Student: The target is an S1-like domain-containing protein from Cytomitobacter, possibly just one domain of it: MSSTSIQFYGIVESICAGRIIVLLQEEVKTKTKVKENTRIAASLSGRIKNNKIRITIGDKVRLNVNSDNLQKGIIVFREK

The starting minibinder is: GEEELQEIIDEMFEEYEEGKYDVVNNVLFINGLHVEVVIEKDGTVELAVYPDFGFENGEYVTMTEEELRERIRELAQ

In silico complex, binder last:
């Protein structure tokens, strides 16, 4: 019924017409490496948008993925 | 499940206590809702509920940790 949120580190690979593609690297909690060349489309969280945090190609990000729907993630944090 | 959601909340507070970042935030997926949870640098806990990926002009409600856990429990029903 309820869904699980899984958090990953990833690298922003492309941004085109507002569509952000993130290349997944590893799961934050388990440190498990993600299969090479695994990509996910991403949206920005409300906090990222409201604080006008800029996301650019090459940025390392943390993003949340619904384990029941692996098609799209949500960027919640930009690493510095 | 609800237990997994509460574990995520536990992990957020652990990350906050570690103090590595100015903010700890996460987005939970509960019964089709996107629930953003934020722990600000000063320890303020905020929650916003969105129906989808829009995340536009979210209305954040400040609460205590106990209130957050209860709200998550209510949403997970």
């Amino acid at each position: 019924m309820s869904s699980t949120s899984i958090q990953f580190y990833g690298i922003v690979e492309s941004i085109c017409a507002g569509r952000i593609i993130v290349l997944l690297q590893e799961e934050v909690k388990t440190k498990t490496k993600v299969k090479e060349n695994t990509r996910i489309a991403a949206s920005l969280s409300g906090r990222i948008k409201n604080n006008k945090i800029r996301i650019t190609i090459g940025d390392k990000v943390r993003l949340n993925v619904n384990s029941d729907n692996l098609q799209k993630g949500i960027i919640v944090f930009r690493e510095k | 499940g609800e237990e997994e959601l509460q574990e995520i909340i536990d992990e957020m507070f652990e990350e906050y206590e570690e103090g590595k970042y100015d903010v700890v935030n996460n987005v939970l997926f509960i019964n089709g809702l996107h629930v953003e949870v934020v722990i600000e640098k000063d320890g303020t806990v905020e929650l916003a509920v969105y129906p989808d990926f829009g995340f536009e002009n979210g209305e954040y409600v400040t609460m205590t940790e106990e209130e957050l856990r209860e709200r998550i429990r209510e949403l997970a029903q």

Tutor: All structures and effects here come from a prediction model, and real binding may differ.

Student: What does I8->E/E40->L/F53->Y/F55->L do to the binder?

Tutor: I8 grazes target S5, E40 forms a salt bridge with R47, F53 packs against S43, K72 and I74, and F55 against S45, G46 and I74. The set is predicted to be harmless but no better, so it is not kept. L40 loses the salt bridge and Y53 and L55 each lose a contact, but E8 packs on target S5 and binder E46 pairs with R47, perhaps compensating.

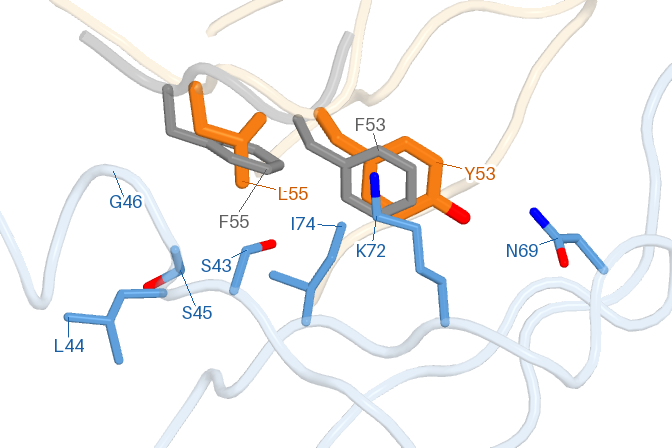
F55->L and F53->Y near target S43, S45, G46, K72 and I74, with old side chains gray, new ones orange and target residues blue. In every panel, a dashed line is a polar contact in that particular model; the discussion ignores those that don't recur across predictions.

Student: And E4->R/N25->E/H34->L/E70->A?

Tutor: E4 brushes target T4, N25 packs on V76 and hydrogen-bonds to its backbone, H34 rests on I74, and E70 has no steady contact. This variant is predicted to be helpful and becomes the parent sequence. E25 hydrogen-bonds to target Q7 and S45 and packs on R47 and V76. L34 still covers I74, A70 stays out of contact, and R4 lies near the like-charged K29. An acid beside R47 is a plausible gain, though no substitution is tested alone.

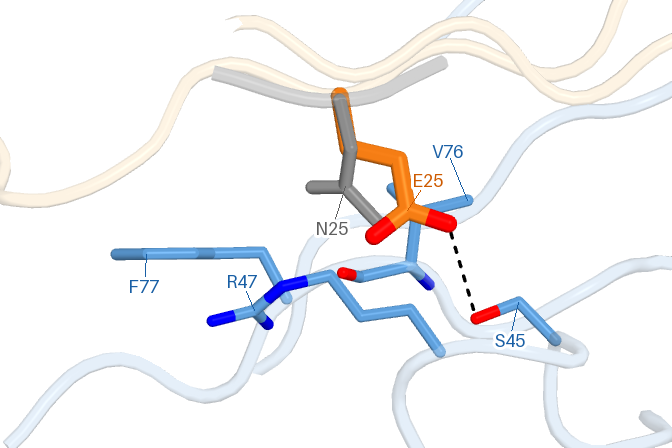
N25->E beside target S45, R47, V76 and F77.

Student: What about E2->Q/L5->M/V27->S?

Tutor: E2 has no lasting contact and L5 grazes target S2, while V27, in the first strand, makes backbone hydrogen bonds to S5 and N64 and packs on N64 and I74. The combination is predicted to be very harmful, leaving no reliable complex. I suspect S27, since serine offers less nonpolar surface and favors strands less than valine.

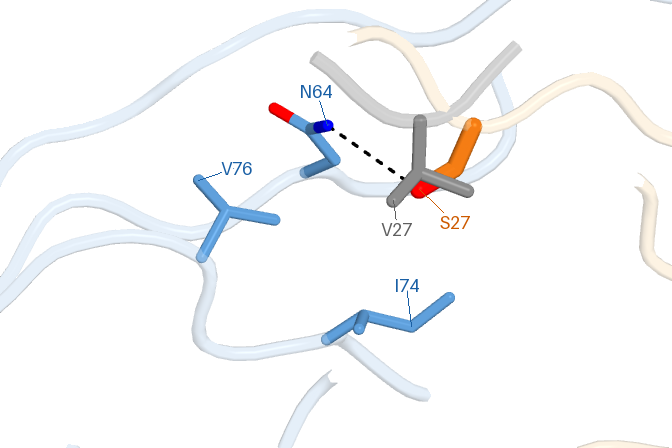
V27->S near target N64, I74 and V76.

Student: How does L5->Q/N26->L/F53->W/Y60->D fare?

Tutor: L5 brushes target S2, N26 hydrogen-bonds to N64, F53 lies against S43, K72 and I74, and Y60 hydrogen-bonds to the R47 backbone. Together the substitutions are predicted to be harmful. Q5 remains marginal and W53 trades S43 for G73. L26 and D60 both lose their hydrogen bonds, which may explain the decline.

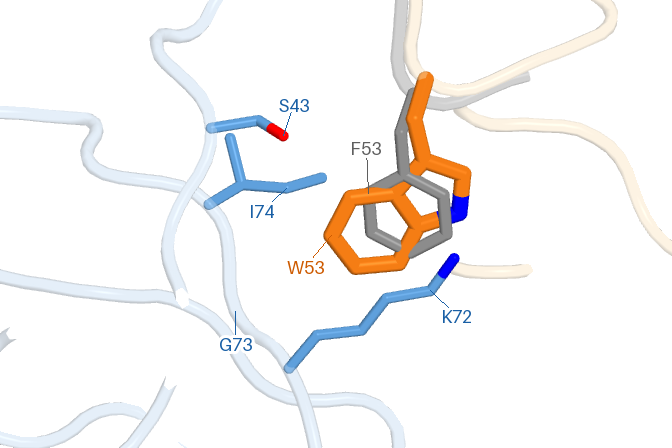
F53->W among target S43, K72, G73 and I74.

Student: What happens with T62->P?

Tutor: Binder T62 sits in a loop with no steady target contact. Proline is predicted to be harmless there, though without benefit, and the parent sequence stays. It makes no steady contact either, which probably explains the tolerance.

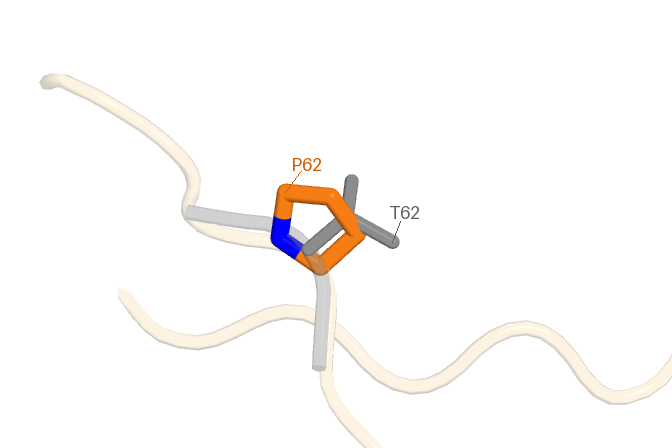
T62->P, with no target residue close enough to draw.

Student: And E11->D/E36->D/G58->A?

Tutor: E11 packs on target K29 and forms a salt bridge with it. E36 hydrogen-bonds to S45 and the R47 backbone and packs on G46 and R47, while G58 has no stable partner. These are predicted to be helpful, and all three enter the parent sequence. D11 keeps the salt bridge, D36 largely withdraws, and the A58 backbone hydrogen-bonds to target N50. Binder Y60 now packs on G46 and R47, so the shorter acid may make room for it, although the credit cannot be divided.

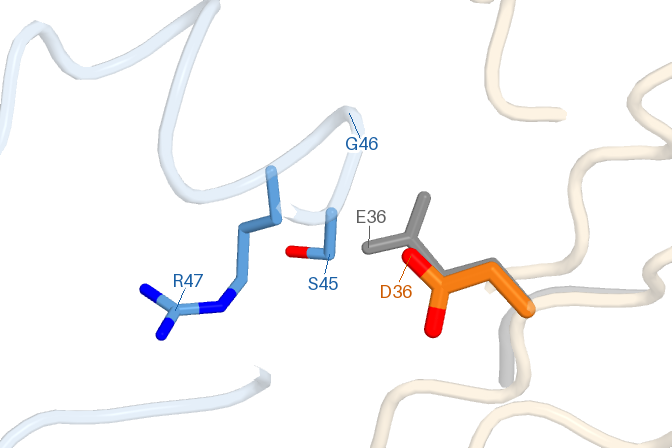
E36->D next to target S45, G46 and R47.

Student: What does R4->E/V24->T/L34->P/D36->E do?

Tutor: R4 packs on target T4 and L34 on I74. V24 has no steady contact, and D36 only skims S45, G46 and R47. The variant is predicted to be severely harmful, with no dependable binding arrangement. E4 and E36 both occur in the starting design, so proline is the likelier culprit: it removes a backbone hydrogen-bond donor from the second strand.

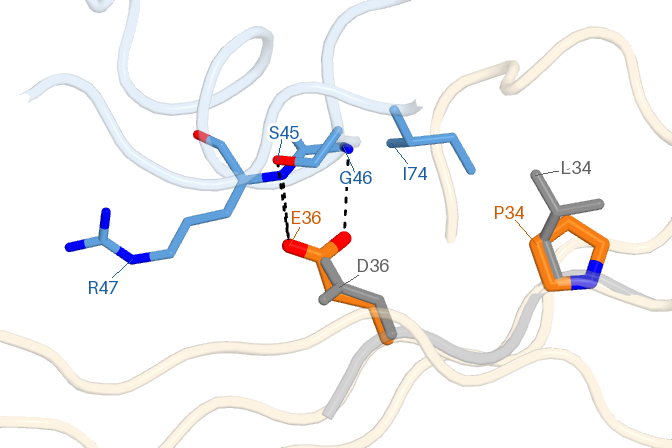
D36->E and L34->P near target S45, G46, R47 and I74.

Student: How about G1->S/D11->E/E25->N?

Tutor: G1 grazes target S2 and D11 pairs with K29. E25 bonds to Q7 and S45, packs on V76 and R47, and by now has a salt bridge with R47. This is predicted to be very harmful, and the model cannot place the binder with confidence. Losing the charge at 25 may matter, but the starting design has both E11 and N25, so any such effect depends on context.

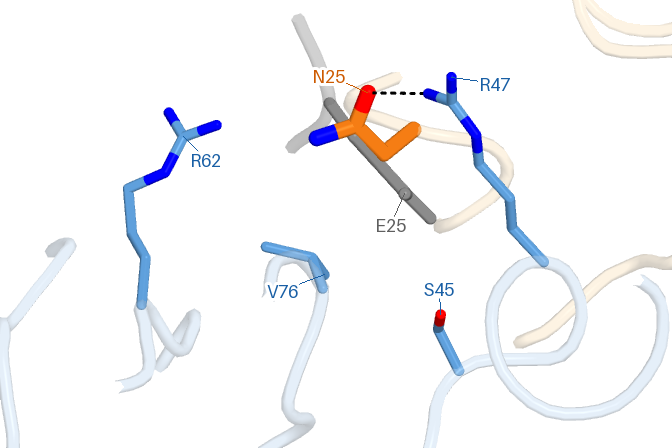
E25->N beside target S45, R47, R62 and V76.

Student: What about G54->P alone?

Tutor: G54, in a binder loop, lightly touches target K49. The substitution is predicted to be harmful. P54 has no steady contact, and binder R4 loses its packing on T4. Proline's ring may force an unsuitable shape on the loop.

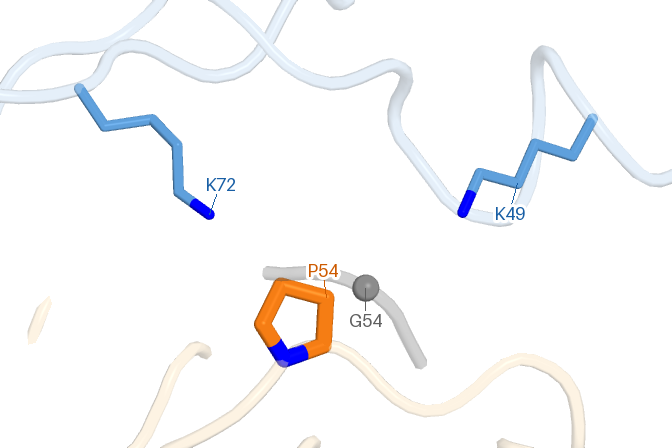
G54->P near target K49 and K72.

Student: And R4->E/L5->M/V23->N/F29->L?

Tutor: R4 rests on target T4, L5 brushes S2 and S3, and V23 packs on R47. F29 makes a backbone hydrogen bond with S3 and spreads over S5, N64, V65 and N66. The set is predicted to be strongly harmful. E4 and M5 contact T4 and N23 still meets R47, but L29 keeps only N66, and binder E25 loses its salt bridge. Leucine probably cannot cover the surface that the ring does, though the other substitutions may contribute.

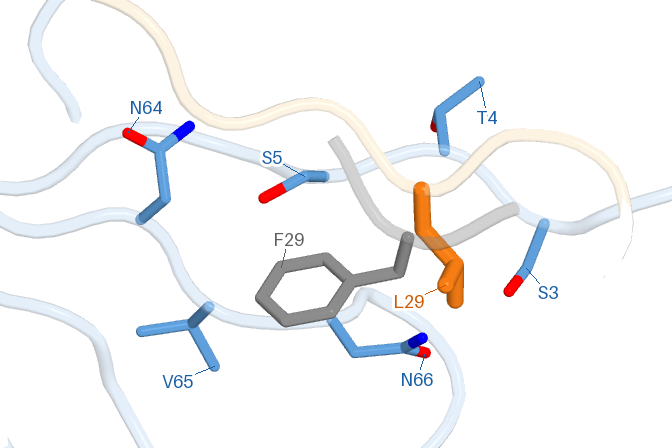
F29->L against target S3, S5, N64, V65 and N66.

Student: What does R4->L do by itself?

Tutor: R4, in the first helix, packs on target T4. Leucine there is predicted to be harmful. It packs on T4 too, so the contacts do not explain the result.

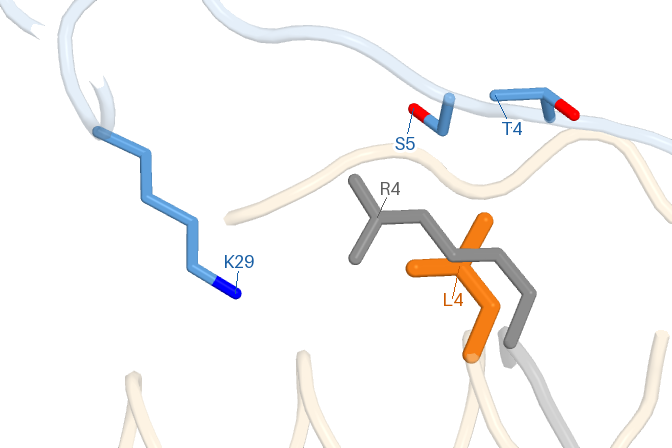
R4->L near target T4, S5 and K29.

Student: How does Y21->M/N26->E/D36->N/F53->L turn out?

Tutor: Y21 hydrogen-bonds to target Y9 and packs on F77, N26 bonds to N64, D36 skims S45 through R47, and F53 covers S43, K72, G73 and I74. The variant is predicted to be very harmful, yielding no trustworthy complex. Removing two aromatic rings while altering a hydrogen-bond partner may be too much at once.

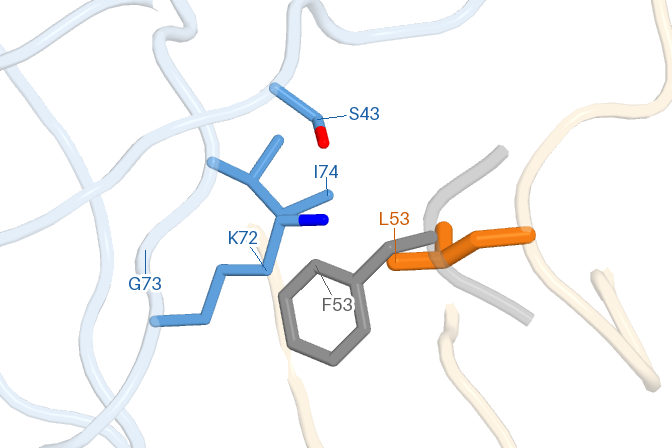
F53->L, laid onto the parent sequence's pose, with target S43, K72, G73 and I74.

Student: What about G1->A/E25->F/E40->R?

Tutor: G1 brushes target S2 and E40 brushes R47, while E25 contacts Q7, S45 and V76 and pairs with R47. Again the change is predicted to be severely harmful, and the binder's placement is uncertain. It removes two acids near R47 and adds a positive charge, so electrostatics is a likely cause.

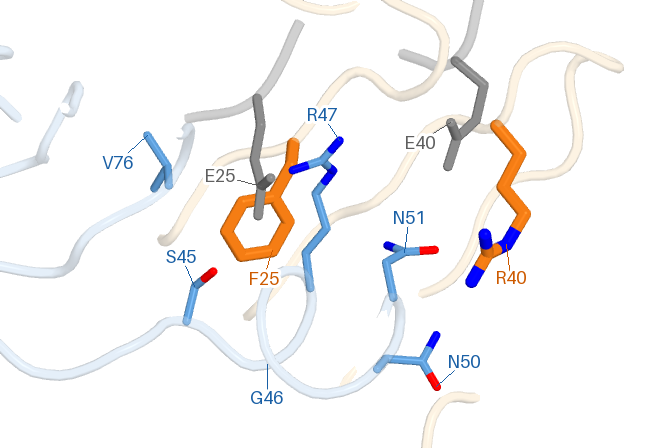
E25->F and E40->R around target S45, G46, R47 and V76.

Student: And G1->N?

Tutor: G1 makes only glancing contact with target S2. Asparagine is predicted to be harmless, with no clear gain, and is not kept. Its backbone hydrogen-bonds to S2, but a bond between flexible chain ends probably adds little.

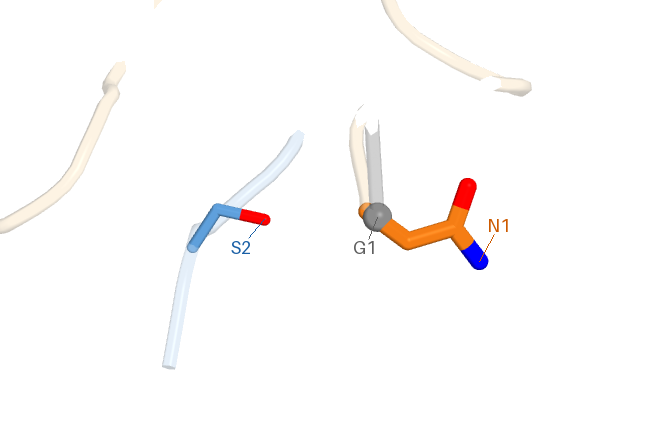
G1->N beside target S2.

Student: What happens with Y50->L?

Tutor: Y50, in the third strand, packs on target S45 and G46 and hydrogen-bonds to the G46 backbone. This one substitution is predicted to be very harmful, and no confident complex remains. Leucine lacks both the flat ring and the hydroxyl, which probably suit the exposed backbone at a glycine. The ring might also support the binder's own fold.

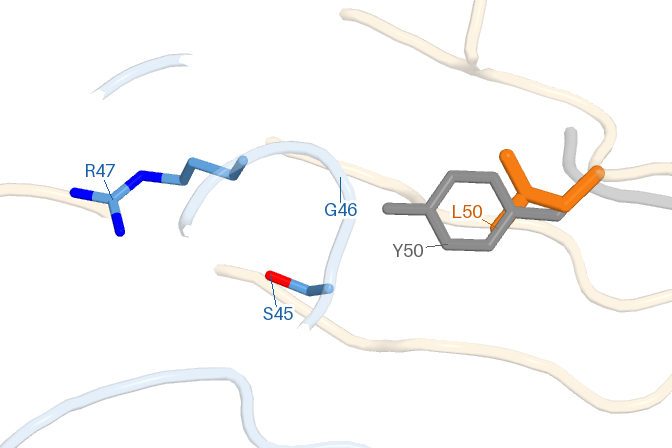
Y50->L near target S45, G46 and R47.

Student: How about I8->E/Y50->N/F53->W/Y60->W?

Tutor: I8 grazes target S5, Y50 lies on S45 and G46, F53 covers S43 and K72 through I74, and Y60 packs on G46 and R47 and bonds to the R47 backbone. Their joint replacement is predicted to be highly harmful, with no reliable fit. Losing Y50 could be enough, so this says little about the tryptophans.

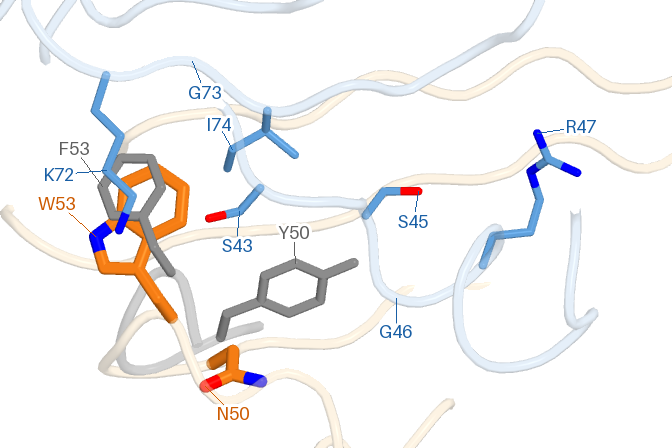
F53->W and Y50->N near target S43, S45, G46, R47, K72 and I74.

Student: And E15->R/Y50->L/G54->A?

Tutor: E15 forms a salt bridge with target R62, Y50 bonds to G46, and G54 brushes K49. This too is predicted to be very harmful, without a credible complex. R15 would face a like charge, but Y50->L does comparable damage alone, so the other two cannot be judged.

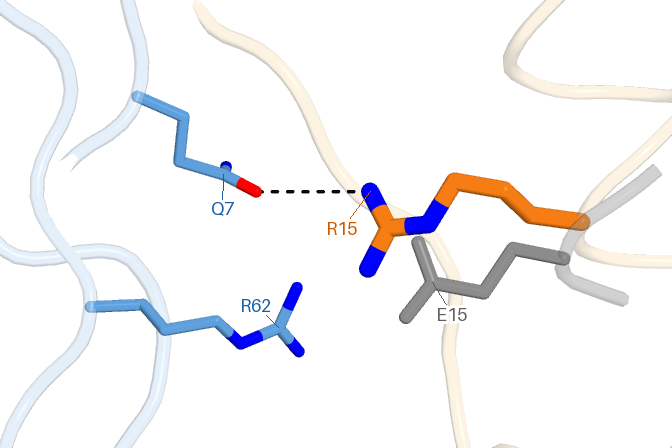
E15->R near target Q7 and R62.

Student: What does G54->E do?

Tutor: G54 has just its light contact with target K49. Glutamate is predicted to be helpful and joins the parent sequence. E54 forms a salt bridge with target K72, while binder F53 gains a backbone hydrogen bond to S43 and N26 a hydrogen bond to Q7. The charge pair probably anchors the loop without the constraint that proline imposes.

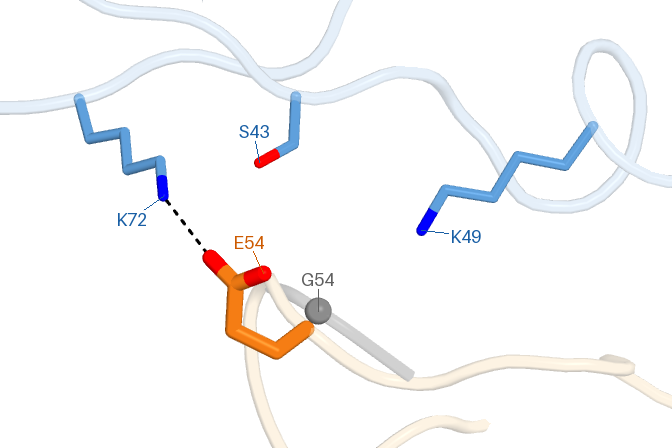
G54->E among target S43, K49 and K72.

Student: Which design is best overall?

Tutor: The one carrying E4->R/E11->D/N25->E/H34->L/E36->D/G54->E/G58->A/E70->A. It is predicted to be far better than the start, with a confidently modelled interface: GEERLQEIIDDMFEEYEEGKYDVVENVLFINGLLVDVVIEKDGTVELAVYPDFEFENAEYVTMTEEELRARIRELAQ

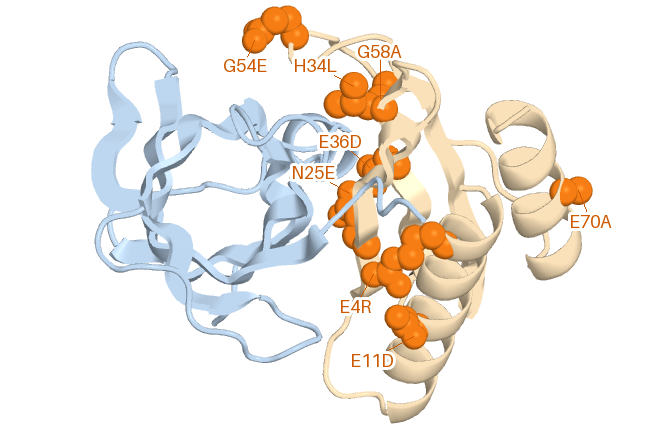
The final complex, with the target pale blue, the binder pale orange and side chains that differ from the start as orange spheres.

Student: So what does this target want from a binder?

Tutor: The predictions favor acids facing its basic residues: binder D11 for target K29, E15 for R62, E25 for R47 and E54 for K72. They favor a first strand with backbone bonds to target S5, Q7 and N64, a polar N26, and nonpolar V27 and L34 against I74. Aromatic rings cover much of the rest, with binder Y21 on target F77, F29 on S5 and N64 through N66, F53 on S43 and K72 through I74, and Y50 and Y60 at G46 and R47.

Single substitutions give the clearest support to Y50, E54 and R4, though the role of R4 is unexplained, while positions 1 and 62 appear tolerant. The predictions argue against replacing Y50 or putting proline at 54. Less directly, they disfavor proline in the second strand, smaller side chains at 27 and 29, and stripping negative charge from around target R47.